# Designing a minibinder against a DUF6484 protein

A leucine on one of the target's strands sits beneath both a valine and a tyrosine of the starting binder, forming a hydrophobic patch bordered by polar loops. The target is a DUF6484 domain-containing protein from Burkholderiales, and the binder is a 63-residue miniprotein with an N-terminal loop and two helices.

Target sequence: MSGRDLIDAQLEAAAAIAAWNPVVTGELIAITDEGQTPLVVFTGQVGTAAVRARSVVDLHGAHIGRHVVLMFEDADPSRPIVMGVLRGAQGWPLPEMPAQVDVEADGERMLVSATSELVLRCGKASITLTREGKVLIHGTYISSRSTGVNRLKGGSVQLN

Starting binder: SSRVPVYMYPDPDPEKFLEKARRVKEYLIEENKDDPEKQEEIREKFRKILKRYFERRGLPFDN

Predicted complex (target, then binder):
């Protein structure tokens, strides 16, 4: 069997799956091109490379690693459309977050970003950063200590 | 040049992370199959991503 014959058999099998069962579940494994290009994998796809998908829903970094519902343009397995993100027990390790950790540095920093709001939360304690520039620190006990200067400056500073 | 980060979930299972990273890299290489310089940038980017992933977990890389 030649390599062409194997590729043709894979294409025929993928087309048959799409014709019989046009709704397929897959996994969103990456987003690239400034958030514009979701990459999916699914059982029965042609080849091993991730497949570029279009989407009817907004996809964010928080959705990466979750299963997605796929349909196919013209029953073509190379043209998936993400119809939605499945909710399930195996979801994100973190609840819905609008941002993804991007560790792209010289190994010395971690950048965490979000388009509207970033929240670090543990029970009643939280730190929130907003697009508007607010930094909100909430907790039942807050301690701030430095061996050097501990500086607070603002247009006004309000204490009890 | 300006590079858009590739956003991937750092799967706790190293074998799953390696497999997913390979599949994303294959996509990017194929999208740039006519540009060997870009292909090398992509390979180096994934080498750094994998190196950092294993270093943060205290696991050997390329051993």
């Amino acid at each position: 069997m030649s390599g062409r014959d194997l590729i043709d058999a894979q294409l025929e099998a993928a087309a048959a799956i799409a014709a019989w069962n046009p709704v397929v579940t897959g996994e969103l494994i990456a987003i690239t091109d400034e958030g514009q290009t979701p990459l999916v994998v699914f059982t029965g796809q042609v080849g091993t490379a991730a497949v570029r998908a279009r989407s009817v829903v907004d996809l964010h970094g928080a959705h990466i690693g979750r299963h997605v519902v796929l349909m196919f343009e013209d029953a073509d397995p190379s043209r998936p459309i993400v119809m939605g993100v499945l909710r399930g027990a195996q979801g994100w390790p973190l609840p819905e977050m609008p941002a993804q950790v991007d560790v792209e540095a010289d190994g010395e920093r971690m950048l965490v970003s979000a388009t509207s709001e970033l929240v670090l939360r543990c029970g009643k304690a939280s730190i929130t950063l907003t697009r508007e520039g607010k930094v909100l620190i909430h907790g039942t006990y807050i301690s701030s200590r430095s061996t050097g200067v501990n500086r607070l400056k603002g247009g006004s500073v309000q204490l009890n | 040049s300006s590079r858009v980060p590739v956003y991937m979930y750092p799967d706790p299972d190293p074998e799953k992370f390696l497999e997913k990273a390979r599949r994303v890299k294959e996509y990017l290489i194929e999208e740039n199959k006519d540009d060997p310089e870009k292909q090398e940038e992509i390979r180096e980017k994934f080498r750094k991503i994998l190196k950092r992933y294993f270093e943060r977990r205290g696991l050997p890389f390329d051993n």

All structures and binding effects here are computed, and none of these binders has been made or assayed. Each round alters the parent, the best design so far, and its substitutions carry forward only if the variant becomes the new parent.

## The helices and the neighboring loop

What does R52A do to binder Arg52, a second-helix residue with no lasting target contact? Predicted affinity hardly moves. Alanine makes no steady contact either, which probably explains the indifference.

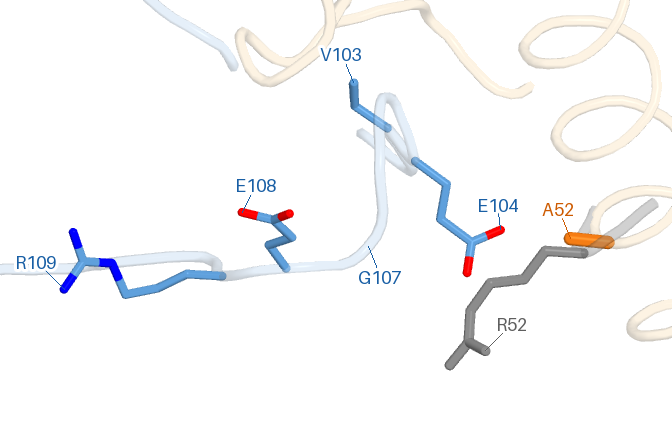
R52A, with the old side chain gray, the new one orange, and target residues including Glu104 and Glu108 blue. Dashes in these pictures mark polar contacts in a single prediction; a bond that most other predictions lack is treated as absent in the text.

How does the first helix take R22M, E26V, Y27W and L28V? Binder Glu26 hydrogen-bonds to target Thr48 and Ala49, and Tyr27 rests on target Leu39, Ala50 and Arg52. Binder Arg22 and Leu28 graze target Thr48 and Thr32, respectively. Predicted affinity falls. In a shifted pose, Trp27 adds target Thr37, but Met22 and Val28 lose touch, Val26 merely leans on Ala49, and binder Asp11 nears the similarly charged target Glu27. The lost hydrogen bonds may contribute, though no substitution is isolated.

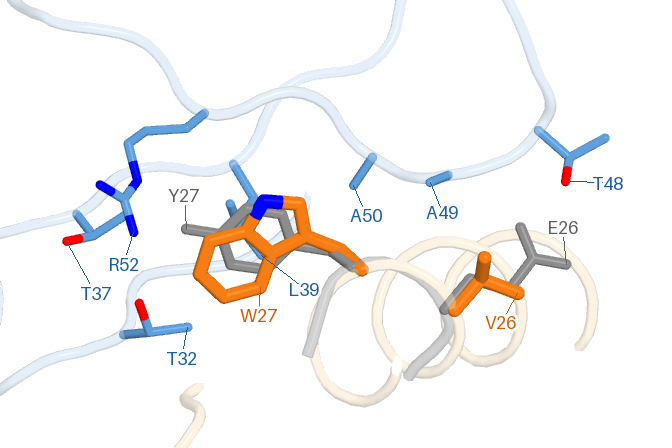
Y27W and E26V beside target Thr37, Leu39, Thr48 and Ala49.

What follows from V6I, Y9H, R22Y and V24I? Binder Val6 skims target residues 30–32, Tyr9 meets Ile64, Trp92 and Pro93, Arg22 brushes Thr48, and Val24 covers Ile29, Ala30 and Leu39. Predicted affinity stays level. Ile6 settles on target Thr32 and His9 trades Pro93 for Gly65, while Ile24 loses Leu39 and Tyr22 is unengaged. Gains and losses may cancel.

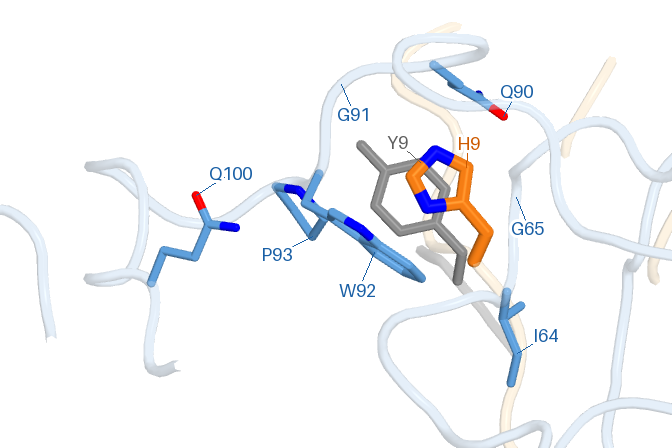
Y9H beside target Ile64, Gly65, Trp92 and Pro93.

Binder Lys20 forms a salt bridge with target Glu27 and lies against Ile29, so what does K20Q do? The substitution is computed to be neutral. Glutamine keeps the packing and hydrogen-bonds to Glu27, while binder Lys16 takes over the salt bridge, plausibly compensating.

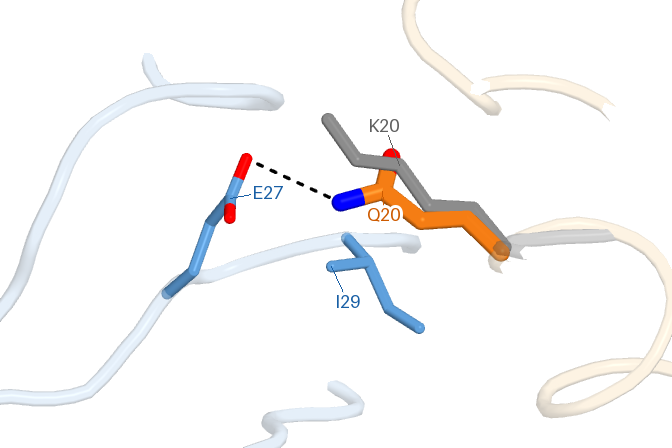
K20Q beside target Glu27 and Ile29.

How do Y9I, R23Q, V24K and E26Y fare together? Binder Tyr9, Val24 and Glu26 hold the contacts already described, while Arg23 lies on target Val41 and hydrogen-bonds to Gln45, Thr48 and Ala50. Predicted affinity decreases sharply, and no reliable pose emerges. Burying lysine's charge in the hydrophobic patch is one possible cause, and disturbing the polar network is another.

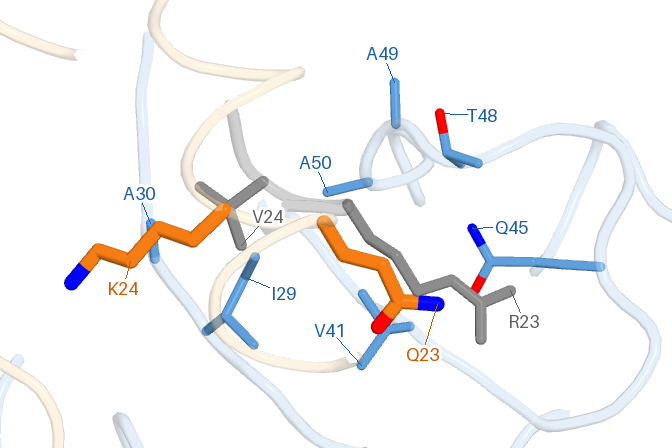
R23Q and V24K with target Ile29, Ala30, Val41 and Gln45.

## Around the target's strand and acidic turn

What happens with P5T, where the binder's proline lightly touches target Ile31 and Thr32? Predicted affinity rises, and this variant becomes the parent. Thr5 hydrogen-bonds to the backbone of target Asp33 and Glu34 and nestles against Glu34, although binder Val4 leaves Asp33. Threonine offers a hydroxyl and a backbone NH, both absent from proline, which likely suit this turn.

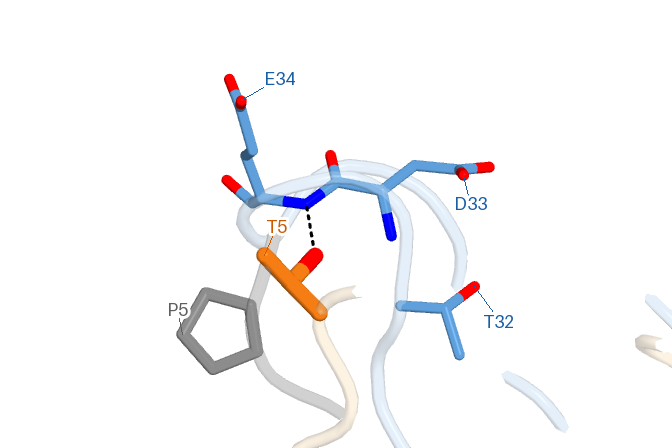
P5T near target Thr32, Asp33 and Glu34, with the old binder overlaid on the new pose.

Binder Leu28 has only glancing contact with target Thr32, so what comes of L28A? The variant is a far poorer predicted binder. Ala28 makes no steady contact, and binder Thr5 loses a hydrogen bond to target Asp33. The size of the effect suggests that leucine also supports the binder's own fold.

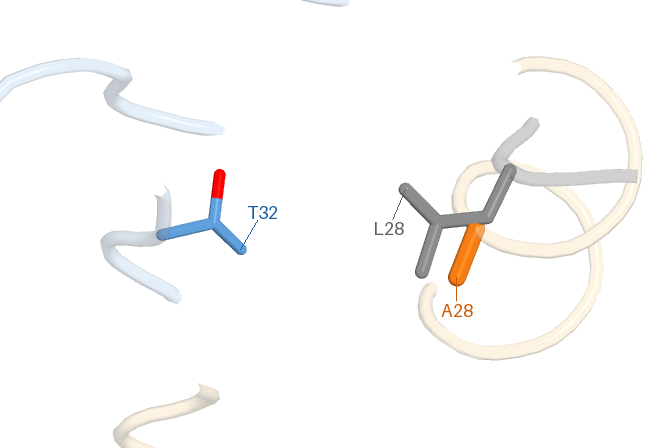
L28A beside target Thr32.

What about Y7V, P10Q, V24F and Y27M? Binder Tyr7 pairs its backbone with target Ile31, Pro10 has no regular partner, and Val24 and Tyr27 share target Leu39. The combination is computed to be strongly unfavorable, and the binder cannot be placed with confidence. Phenylalanine may crowd the patch, but the other substitutions could contribute.

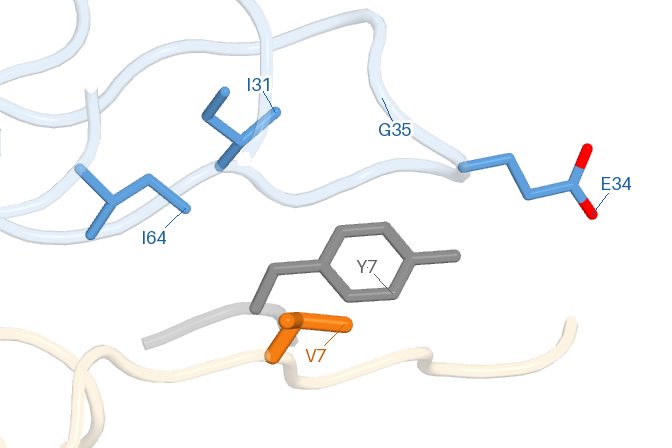
Y7V overlaid on the parent's pose, near target Ile31, Glu34 and Ile64.

Where do Y9L, K20M, V24W and E26H lead? In this parent, Tyr9 touches target Ile64 and Gly65, Lys20 pairs with Glu27, Val24 covers the hydrophobic patch, and Glu26 bonds to Thr48 and Ala49. Predicted affinity falls steeply, leaving no trustworthy pose. An oversized residue at position 24 and lost polar partners are both plausible reasons.

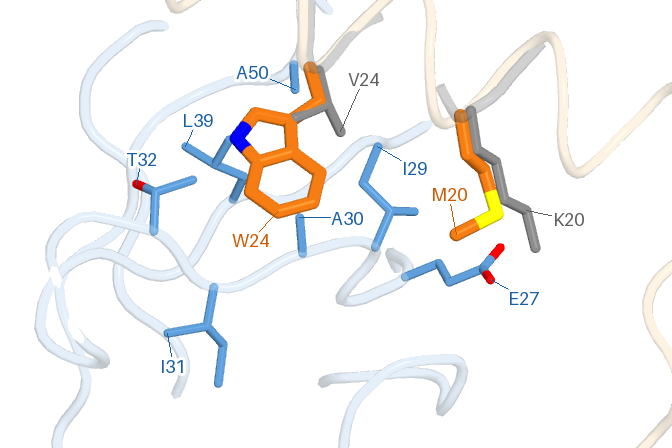
V24W and K20M overlaid on the parent's pose, near target Glu27, Ile29 and Leu39.

What is the effect of Y7T, P10N, E26Q and R56N? Binder Tyr7 both packs and pairs with target Ile31, and Glu26 holds Thr48 and Ala49, whereas Pro10 and Arg56 lack steady partners. Predicted affinity decreases, and the pose moves. Thr7 keeps the backbone pairing but leans on target Ile64, Gln26 keeps the hydrogen bonds but loses packing on Thr48, and neither asparagine engages. These modest differences reveal no single cause.

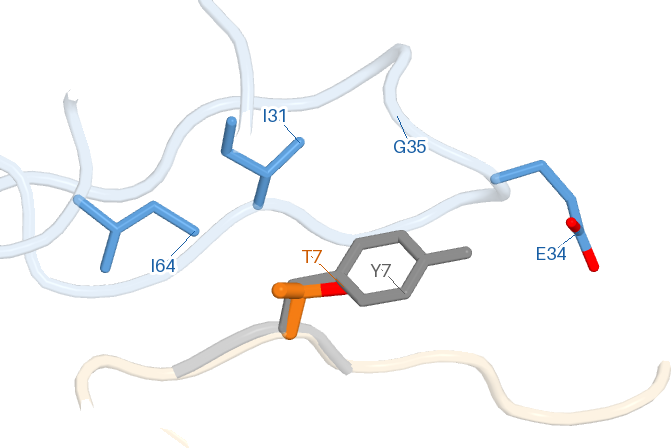
Y7T beside target Ile31, Glu34, Gly35 and Ile64.

Binder Val6 rests on target Thr32, so how does V6Q compare? It gives a poorer predicted binder. Glutamine only skims target Ile31, Thr32 and Gly35 as the pose shifts. Binder Thr5 loses hydrogen bonds to the turn and Tyr7 loses its packing on Ile31, though Arg56 gains a salt bridge to target Asp102. Compact, branched valine probably keeps the loop aligned.

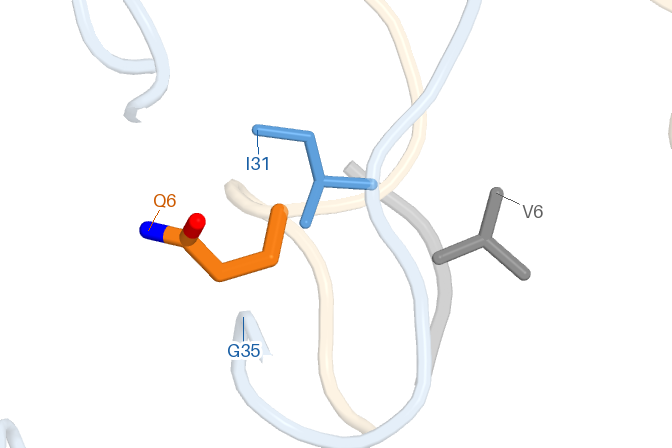
V6Q near target Ile31 and Gly35, with the old binder overlaid on the new pose.

## The loop near target Ile64

What does P10Q do alone, given that binder Pro10 has no stable contact? Predicted affinity is essentially unchanged. The pose adjusts, with Gln10 reaching target Gln100, binder Met8 meeting Ala30, and Tyr9 pairing backbones with Ile29. Extra contacts evidently need not improve a prediction.

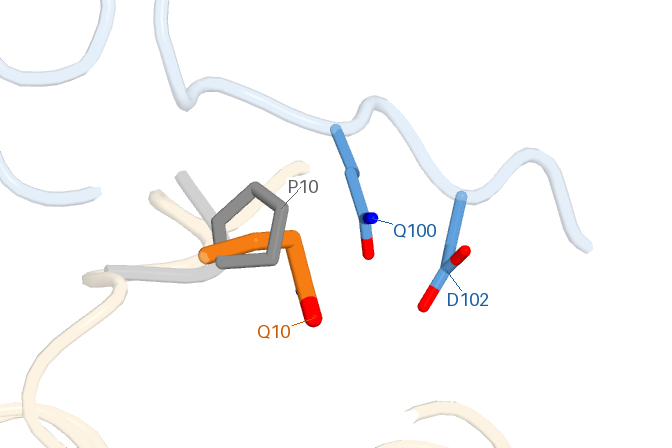
P10Q near target Gln100 and Asp102, with the old binder overlaid on the new pose.

How does Y9W fare where binder Tyr9 lies against target Ile64 and Gly65? The variant is a comparable predicted binder. Tryptophan retains only Ile64, so the larger ring seems to add nothing useful.

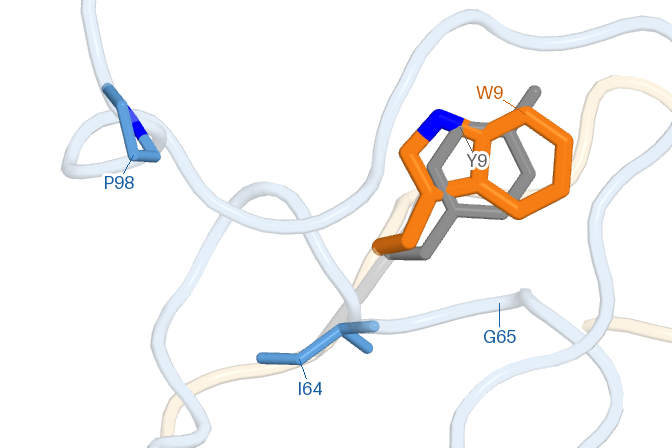
Y9W beside target Ile64, Gly65 and Pro98.

And what of Y9R, replacing that same tyrosine on target Ile64 and Gly65? Predicted affinity increases, and Arg9 joins Thr5 in the parent. In a shifted pose, arginine stays against Ile64 and hydrogen-bonds to the backbone of target Ala62. Its hydrocarbon stem and polar tip may combine packing and bonding better than the rings do.

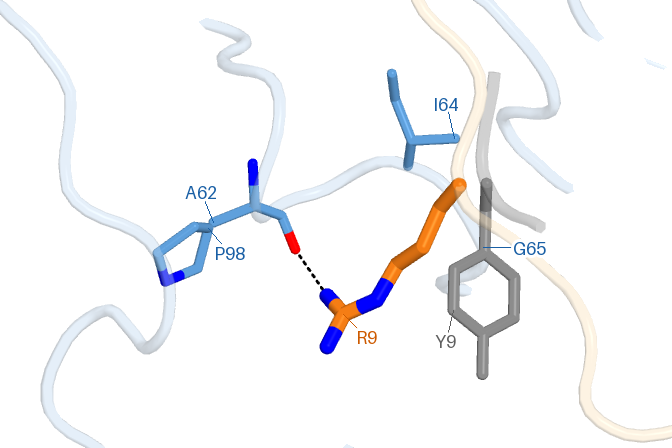
Y9R beside target Ala62, Ile64 and Gly65.

## The strand pairing and the periphery

What results when V6H replaces the binder valine resting on target Thr32? The substitution is computed to be unfavorable. Histidine only brushes target Ile31, Thr32 and Glu104, and binder Thr5 loses a hydrogen bond to Asp33. Like glutamine, this larger polar residue appears to unsettle its neighbor.

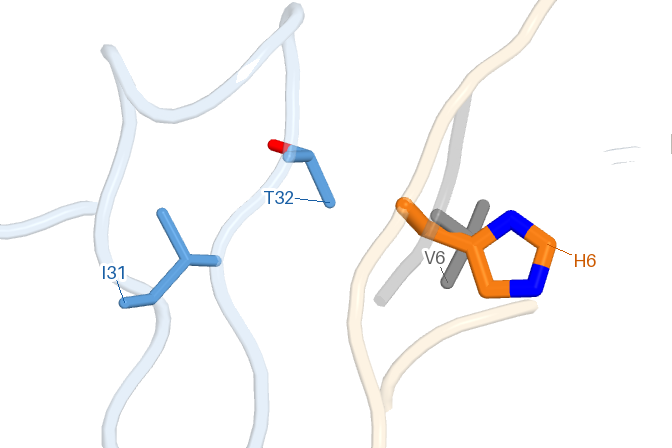
V6H near target Ile31 and Thr32, with the old binder overlaid on the new pose.

Does E40R matter, reversing a second-helix charge that has no steady target partner? Predicted affinity holds level. Binder Arg40 is equally unengaged, presumably lying too far away to count.

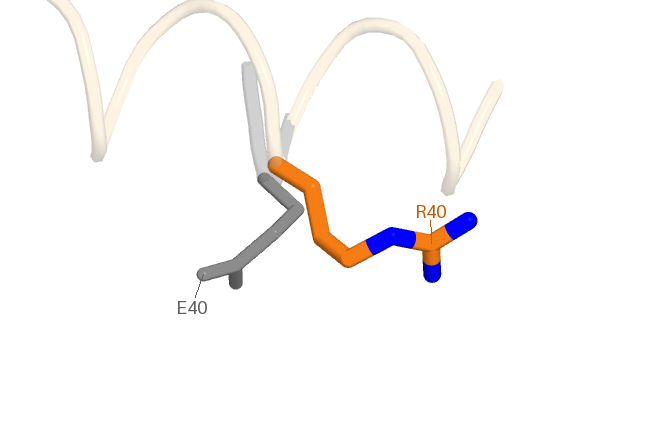
E40R, with no target residue near enough to draw.

What does R22Q change, with binder Arg22 now lacking any persistent contact? The computed effect is negligible. Gln22 also finds no partner, suggesting that this position lies outside the binding face.

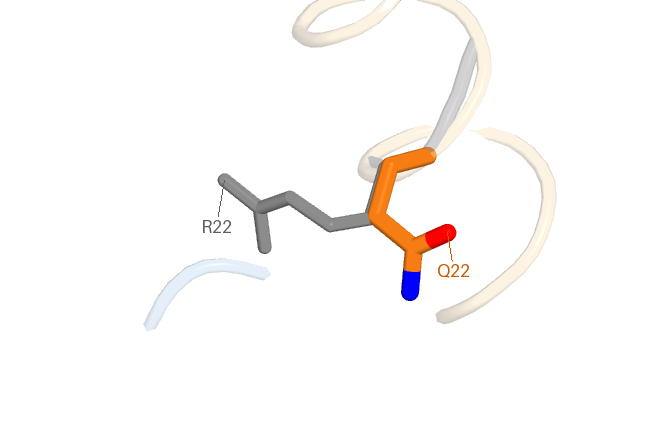
R22Q, with the old binder overlaid on the new pose and no target residue in range.

How do Y7Q, D11E, F46I and D62H combine? Binder Tyr7 pairs backbones with target Ile31 and lies against Ile31 and Glu34, while Asp11, Phe46 and Asp62 have no steady contacts. Predicted affinity rises, and all four substitutions enter the parent. Gln7 keeps only the backbone pairing, Glu11 approaches the likewise negative target Glu27, and Ile46 and His62 remain unengaged. The contacts do not explain the gain, and no single substitution can be credited.

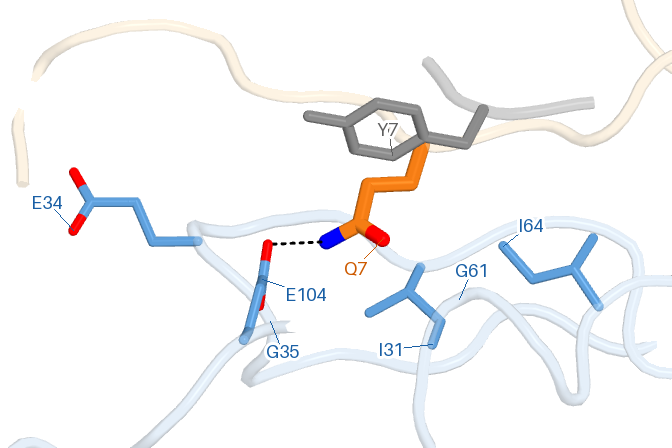
Y7Q beside target Ile31, Glu34, Gly61 and Ile64.

## The whole interface

The best design carries P5T, Y7Q, Y9R, D11E, F46I and D62H. It is a far better predicted binder than the start, with a confidently modelled interface. Binder Arg3 forms a salt bridge with target Glu34, and Arg9 still rests on Ile64, although its bond to Ala62 no longer appears.

Final binder: SSRVTVQMRPEPDPEKFLEKARRVKEYLIEENKDDPEKQEEIREKIRKILKRYFERRGLPFHN

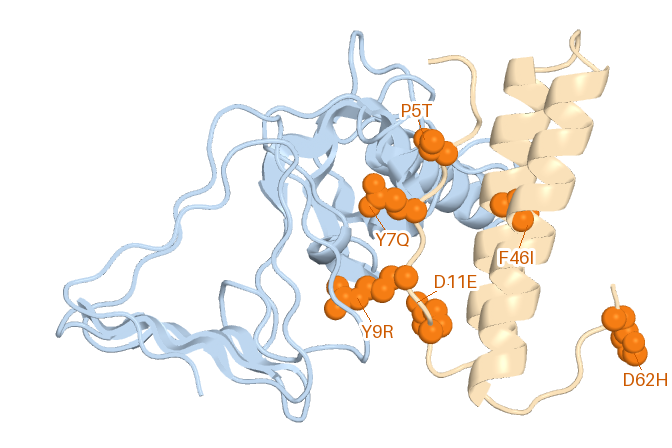
The final complex, with the target pale blue, the binder pale orange, and side chains that differ from the start as orange spheres.

In the binder's loop, the predictions favor threonine at position 5 to hydrogen-bond with the target's Asp33–Glu34 turn, a compact branched residue at 6 against Thr32, backbone pairing from 7 to Ile31, and arginine at 9 beside Ile64.

On the first helix, they favor a small hydrophobic residue at 24 over target Ile29, Ala30 and Leu39, and lysine or glutamine at 20 facing Glu27. They also support keeping binder Arg23 and Glu26 for hydrogen bonds around target Thr48, and Tyr27 for packing, although none was changed alone.

The predictions argue against glutamine or histidine at binder position 6 and against trimming Leu28, however slight its target contact. More tentatively, they discourage charged or bulky aromatic residues at 24.